# Side-chain replacements in a nanobody against a WYL domain-containing protein

The target, a WYL domain-containing protein: MKGLLLRTAITGERLEMIYLSAKGDITQRIIKVERIGEESFRAYCYTRKQSRTFKIDNILSIAPLKKRYNQGA

The starting nanobody, numbered sequentially: EVQLVESGGGLVQPGGSLRLSCAASGFTDIVIFRAWYRQAPGKGRELVAGIDSYGILYYADSVKGRFTISRDNAKNTLYLQMNSLRPEDTAVYYCAAFTIDSYTGRLLSHWGQGTLVTVSS

Here is the predicted structure of the unmutated complex.
């Protein structure tokens, strides 16, 4: 997980993340990782159009943002 | 269709124990989080405890050390062992499951009907 965060912080690749908030809300977000700490990271959230700090342990699912696959190309 | 059915609620005295069960059926997508939420009268629904797909456990601060979440994958059942119950634990307890639709990638939530837990002297 940290390897994906670090790589995308360098490349600027967007990630799709499902995150558990402190209040127990589960959200699906598109993010760009900005900085990585030991237990947390900072990322720009495209949904809220602002940067926020996230806890690494609260990530429920994270992967590169998949673009629509065109099978008929 | 996903179905979640809670059981095990009831009336109990302070300091008592209850064990909630949530039988699940119909999962067709990857389940990323199984959880218990609760809603007291006049309040919003809050997370009590959860298990993610890696087996990491989550507990609300108010229940740490008193409640234990567990699951039996063979029976597709989620449990909540509630010990040292207090009047503030009185609520309707809901079983929840969160999935990612393999076709669209969207987060989906699934909820049971709830089971009432009343803690009073």
């Amino acid at each position: 997980m940290k390897g994906l965060l670090l790589r995308t912080a360098i490349t600027g690749e967007r990630l799709e993340m499902i995150y558990l908030s402190a209040k127990g809300d589960i959200t699906q977000r598109i993010i760009k990782v900005e900085r990585i700490g030991e237990e947390s990271f900072r990322a720009y959230c495209y949904t809220r159009k602002q940067s926020r700090t996230f806890k690494i342990d609260n990530i429920l699912s994270i992967a590169p943002l998949k673009k629509r696959y065109n099978q008929g190309a | 269709e996903v179905q979640l059915v809670e059981s095990g609620g009831g009336l109990v005295q302070p300091g008592g124990s209850l064990r909630l069960s949530c039988a699940a059926s119909g999962f067709t997508d990857i389940v990323i989080f199984r959880a218990w939420y609760r809603q007291a009268p006049g309040k919003g629904r809050e997370l009590v405890a959860g298990i993610d797909s890696y087996g990491i456990l989550y507990y609300a601060d108010s229940v740490k050390g008193r409640f234990t979440i567990s699951r039996d994958n063979a029976k597709n059942t989620l449990y909540l062992q509630m010990n040292s119950l207090r009047p503030e634990d009185t609520a309707v307890y809901y079983c929840a499951a969160f999935t990612i639709d393999s076709y669209t990638g969207r987060l989906l939530s699934h909820w049971g009907q709830g089971t009432l837990v009343t803690v009073s002297s």

All structures and outcomes here were computed rather than measured.

## Tyr58 to Glu, Phe98 to Leu, Gly105 to Asn

In the starting nanobody, the first reference, Tyr58 touched target Leu20 and Leu60 and hydrogen-bonded to the Asp57 backbone. Phe98 touched target Ile26, and the Gly105 backbone bonded to target Gln28. The variant replacing all three was predicted to be a far weaker binder. It had no reliable pose, leaving the cause unclear.

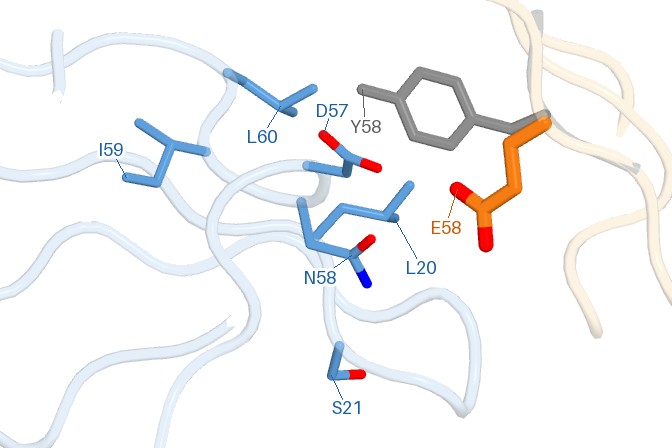
Tyr58 to Glu, overlaid on the reference pose near target Leu20, Asp57 and Leu60 (old side chain gray, new orange, target blue). Only one of the repeated predictions is pictured each time, with dashes for its possible hydrogen bonds; only those that persist from model to model count as bonds in the text.

## Phe33 to Thr, Phe98 to Val

Phe33 in CDR1 lay against target Leu20, Ile26 and Leu60, sharing Ile26 with Phe98 in CDR3. Under these replacements, predicted affinity moved sharply downward. No dependable pose emerged; the smaller side chains probably could not cover this hydrophobic patch.

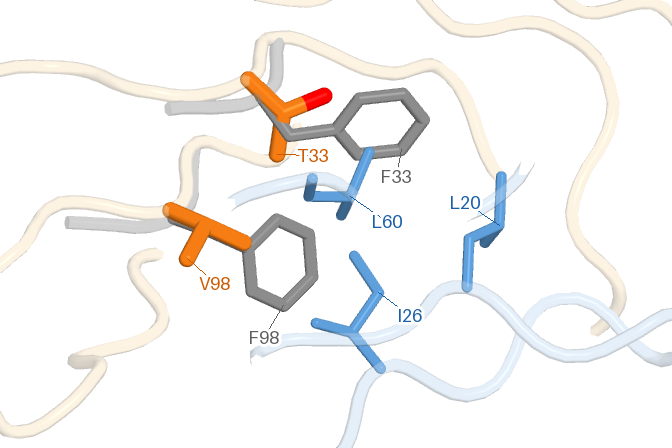
Phe33 to Thr and Phe98 to Val, overlaid near target Leu20, Ile26 and Leu60.

## Asp52 to Glu, Tyr58 to Phe, Leu107 to Ile

In CDR2, Asp52 grazed target Leu60 and Tyr58 bonded to target Asp57. Leu107 in CDR3 touched target Ile18, Ile26, Thr27 and Gln28. With the replacements in place, the binder was predicted to underperform the reference.

Glu52 packed against target Leu60, but Phe58, lacking a hydroxyl, lost the Asp57 bond. Ile107 lost target Ile26, Thr27 and a backbone bond to Gln28. Losses at either position may have mattered.

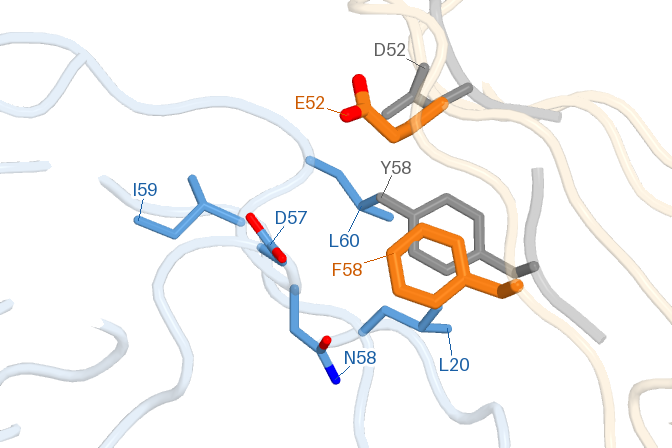
Tyr58 to Phe and Asp52 to Glu near target Leu20, Asp57 and Leu60.

## Ile100 to Tyr, Ser102 to Tyr, Tyr103 to Glu

Of these CDR3 residues, only Ile100 made a steady contact, with target Ile18. The call for this variant: predicted binding was up, and it became the reference.

Tyr100 kept target Ile18 and hydrogen-bonded to Glu16. Tyr102 lay against target Ala63 and Lys66 and bonded to the Pro64 backbone. Glu103 formed a salt bridge with target Lys66, and the backbone of binder residues 102 to 104 bonded to target Arg68. Together, these gains apparently outweighed contacts lost by binder Tyr58 and Leu107.

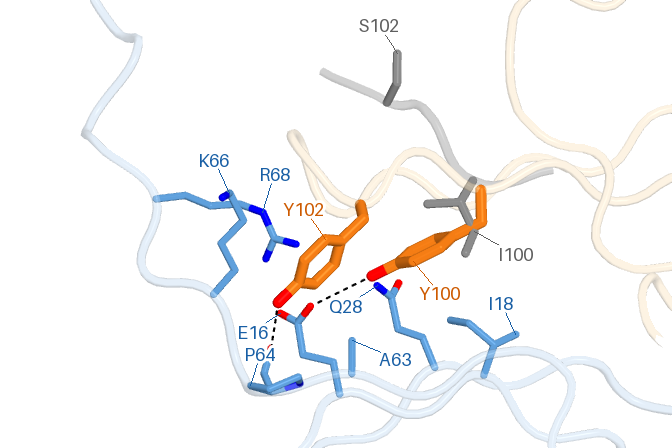
Ser102 to Tyr and Ile100 to Tyr near target Glu16, Ile18 and Lys66, with the old binder overlaid on the new pose.

## Ile56 to His, Phe98 to Leu

Ile56 in CDR2 brushed target Asp57, while Phe98 rested on target Ile26. Built from the new reference, this variant was the weaker binder in the prediction.

His56 packed against target Asp57 and Leu98 retained Ile26, but binder Tyr37 and Thr104 lost hydrogen bonds, and Leu107 left target Ile26. The pair may have disturbed how the binder sat.

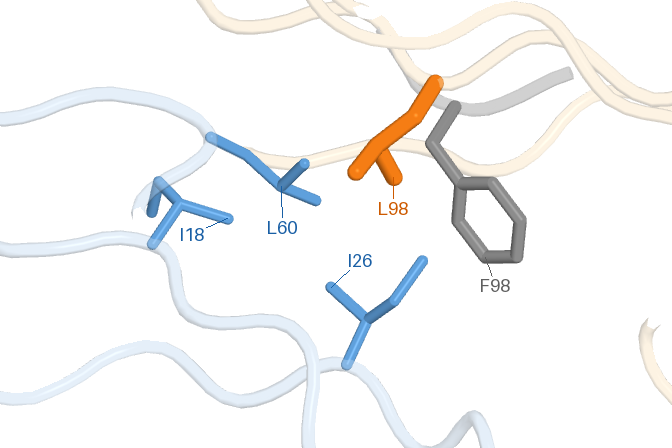
Phe98 to Leu near target Ile18, Ile26 and Leu60.

## Tyr100 to Val, Glu103 to Tyr

Tyr100 bonded to target Glu16, and Glu103 paired with target Lys66. Under these replacements, computed affinity moved downward.

Both interactions vanished, Val100 only grazed target Ile18, and the unchanged Tyr102 lost target Ala63, Pro64 and Lys66. This suggested that the loop's residues held one another in position.

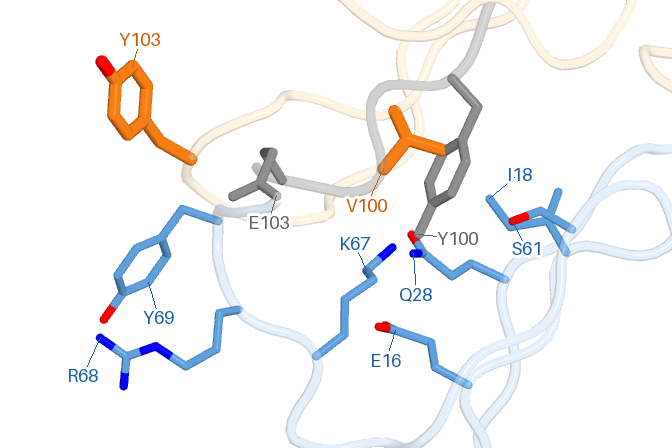
Tyr100 to Val and Glu103 to Tyr near target Glu16, Ile18 and Arg68.

## Phe33 to Tyr, Asp52 to Tyr

Phe33 covered the hydrophobic patch, and Asp52 skimmed target Asp57, Ile59 and Leu60. With both tyrosines in place, the modelled binder fell far short of the reference. It could not be placed reliably; a buried hydroxyl at 33 or crowding at 52 were possible causes.

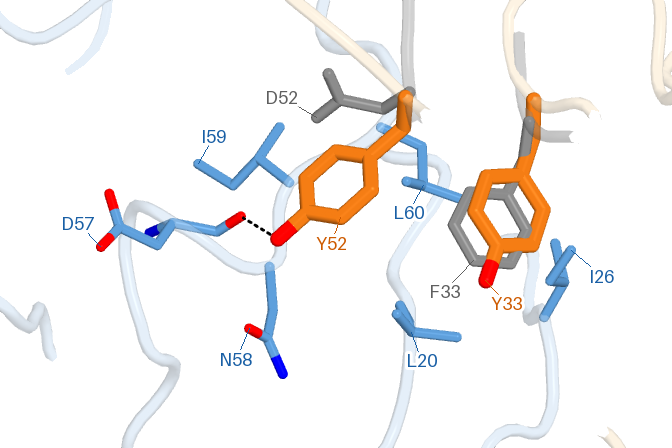
Phe33 to Tyr and Asp52 to Tyr near target Leu20, Ile26 and Leu60.

## Phe98 to Tyr

Phe98 contacted only target Ile26. The call for adding a hydroxyl: predicted binding was far down. Tyr98 kept that contact, so the contacts did not explain the drop. Perhaps the hydroxyl lacked room or a polar partner.

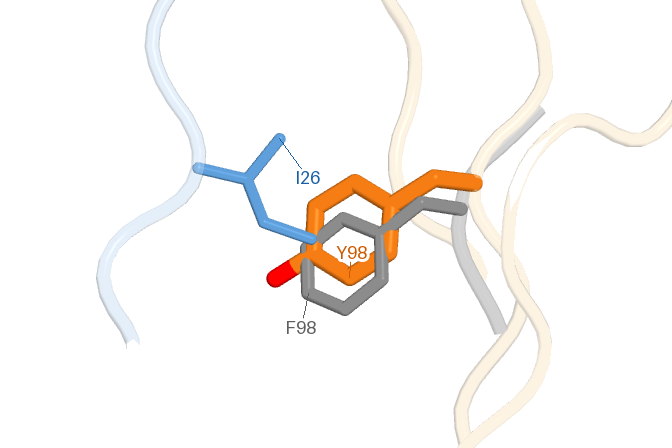
Phe98 to Tyr beside target Ile26.

## Tyr58 to Asn

Tyr58 now touched target Leu20 and Asn58 and bonded to the Asp57 backbone. The asparagine variant, built from the reference, was predicted to be much weaker. Only the Leu20 contact survived, probably because asparagine was too short to span these partners.

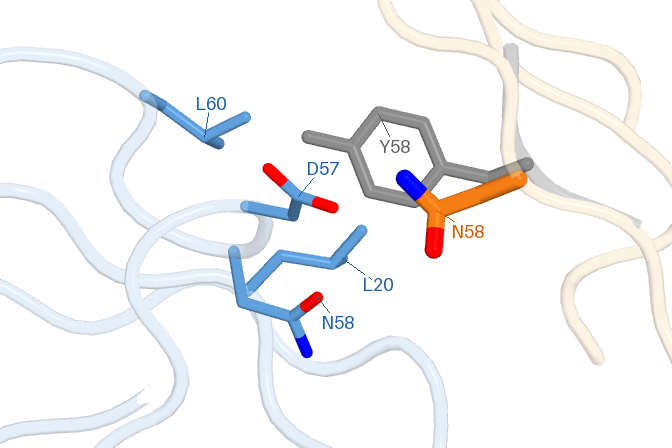
Tyr58 to Asn near target Leu20, Asp57 and Asn58.

## Ile32 to His, Tyr102 to Asp, Gly105 to Gln

Ile32 in CDR1 touched target Ile18, Tyr102 lay on target Ala63 and Lys66, and Gly105 bonded to target Gln28. Under these replacements, expected affinity dropped steeply. No trustworthy pose remained. Lost nonpolar packing or reduced loop flexibility could have contributed.

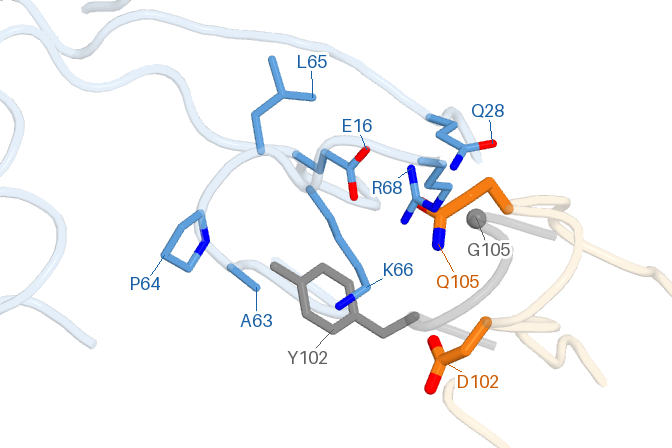
Tyr102 to Asp and Gly105 to Gln, overlaid near target Gln28, Ala63 and Lys66.

## Tyr100 to Trp, Tyr102 to Ile, Gly105 to Gln

The old residues hydrogen-bonded to target Glu16, Pro64 and Gln28, respectively. With all three replaced, the binder was predicted to trail the reference badly. Its placement was uncertain. Both hydroxyls were gone, and glutamine may have resisted a backbone shape that glycine allowed.

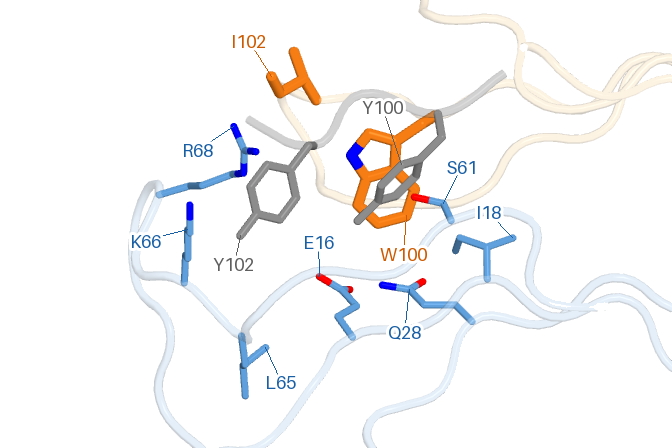
Tyr100 to Trp and Tyr102 to Ile near target Glu16, Ile18 and Lys66.

## Phe33 to Met

Phe33 bridged target Leu20, Ile26 and Leu60. The call for methionine: computed binding was sharply down. Met33 lost target Ile26, although binder Ile32 gained Leu60. Hydrophobicity alone seemed insufficient without the ring's broad, rigid shape.

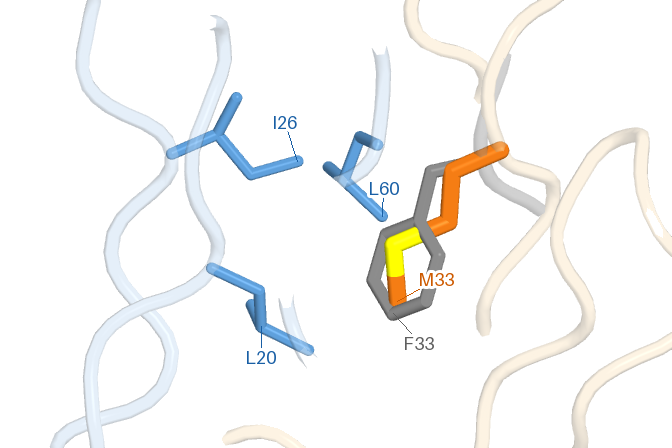
Phe33 to Met near target Leu20, Ile26 and Leu60.

## Tyr102 to Lys, Glu103 to Tyr, Gly105 to Ile

Tyr102 and Glu103 held target Lys66 and Arg68, while Gly105 bonded to target Gln28. The resulting variant was modelled as a far weaker binder, with no convincing pose. Removing an acid and adding a lysine near two basic target residues plausibly hurt, as might losing the glycine.

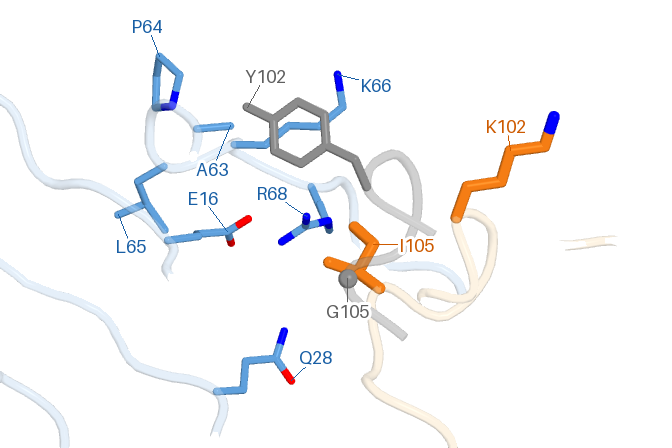
Tyr102 to Lys and Gly105 to Ile, overlaid near target Gln28, Lys66 and Arg68.

## Asp52 to Thr, Tyr54 to Phe

In CDR2, Asp52 lightly touched target Asp57, Ile59 and Leu60, and Tyr54 contacted target Met1. Under these replacements, predicted affinity moved upward, and the variant became the reference.

Phe54 kept target Met1 and added Ile59 and Leu60. Binder Thr52 and Ile32 also packed against Leu60. Shedding a charge and a ring hydroxyl probably suited this nonpolar surface, though neither replacement was tested alone.

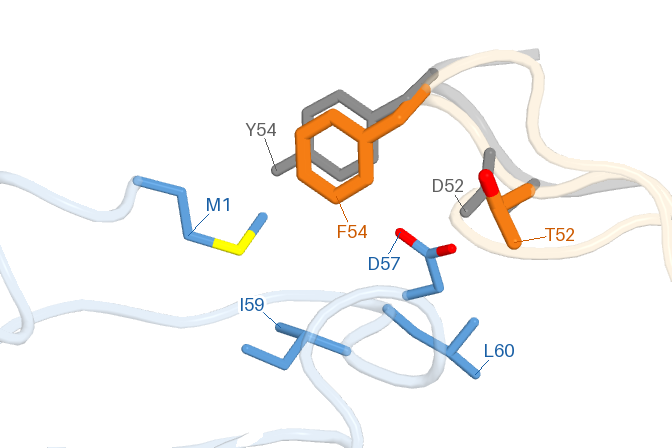
Tyr54 to Phe and Asp52 to Thr near target Met1, Ile59 and Leu60.

## Phe98 to Leu

Phe98 still rested on target Ile26. With leucine as the sole replacement, the binder was expected to underperform the reference. Leu98 kept the contact, while binder Phe54 lost target Leu60 and Ile32 gained target Ser61. The ring may have helped seat the wider interface.

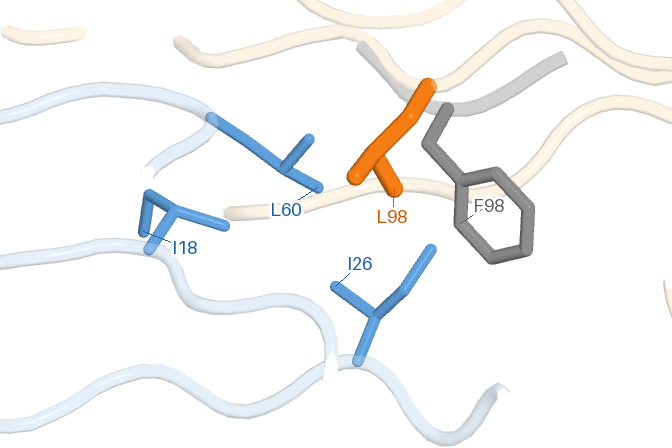
Phe98 to Leu beside target Ile18, Ile26 and Leu60.

## Tyr58 to His

In this reference, Tyr58 touched only target Leu20. The call for histidine: predicted binding was up, making this variant the reference.

His58 kept target Leu20 and recovered target Asn58 and the Asp57 backbone bond. A compact ring bearing a hydrogen-bond donor apparently combined what phenylalanine and asparagine each offered only in part.

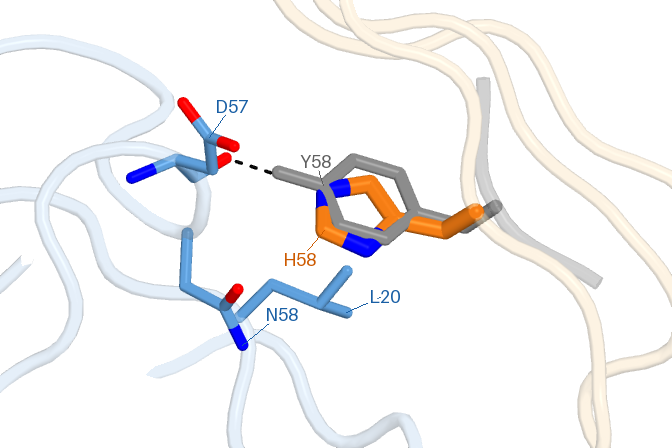
Tyr58 to His near target Leu20, Asp57 and Asn58.

## Phe54 to Met

Phe54 lay against target Met1, Ile59 and Leu60. The methionine variant was predicted to be about as strong as the reference, which was retained. Met54 touched only target Met1, suggesting that the ring's other contacts were dispensable.

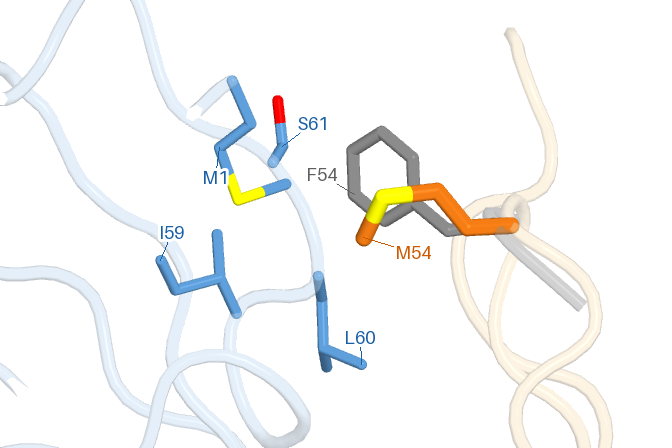
Phe54 to Met near target Met1, Ile59 and Leu60.

## The final design and what the predictions favored

The best design carried Thr52, Phe54, His58, Tyr100, Tyr102 and Glu103. It had a confidently modelled interface and was predicted to bind far better than the starting nanobody.

Its sequence: EVQLVESGGGLVQPGGSLRLSCAASGFTDIVIFRAWYRQAPGKGRELVAGITSFGILHYADSVKGRFTISRDNAKNTLYLQMNSLRPEDTAVYYCAAFTYDYETGRLLSHWGQGTLVTVSS

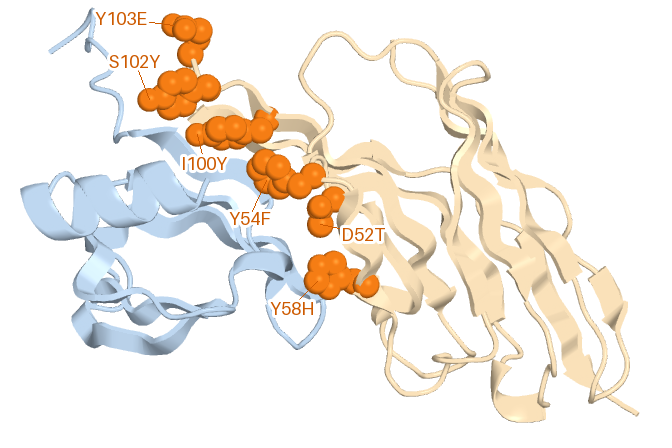
The final complex, with the target pale blue, the binder pale orange and replaced side chains as orange spheres.

The predictions favored phenylalanine at binder positions 33 and 98, over the hydrophobic patch of target Leu20, Ile26 and Leu60. In CDR2, they favored threonine at 52 together with a nonpolar residue at 54, and histidine at 58 to reach the target's Asp57 backbone. In CDR3, they favored tyrosines at 100 and 102, which both packed and hydrogen-bonded, with glutamate at 103 facing target Lys66.

They argued against smaller side chains at 33 or 98, tyrosine at 98 and asparagine at 58. Tyrosine at 33 and replacements of Gly105 also looked risky, although these were tried only alongside other changes.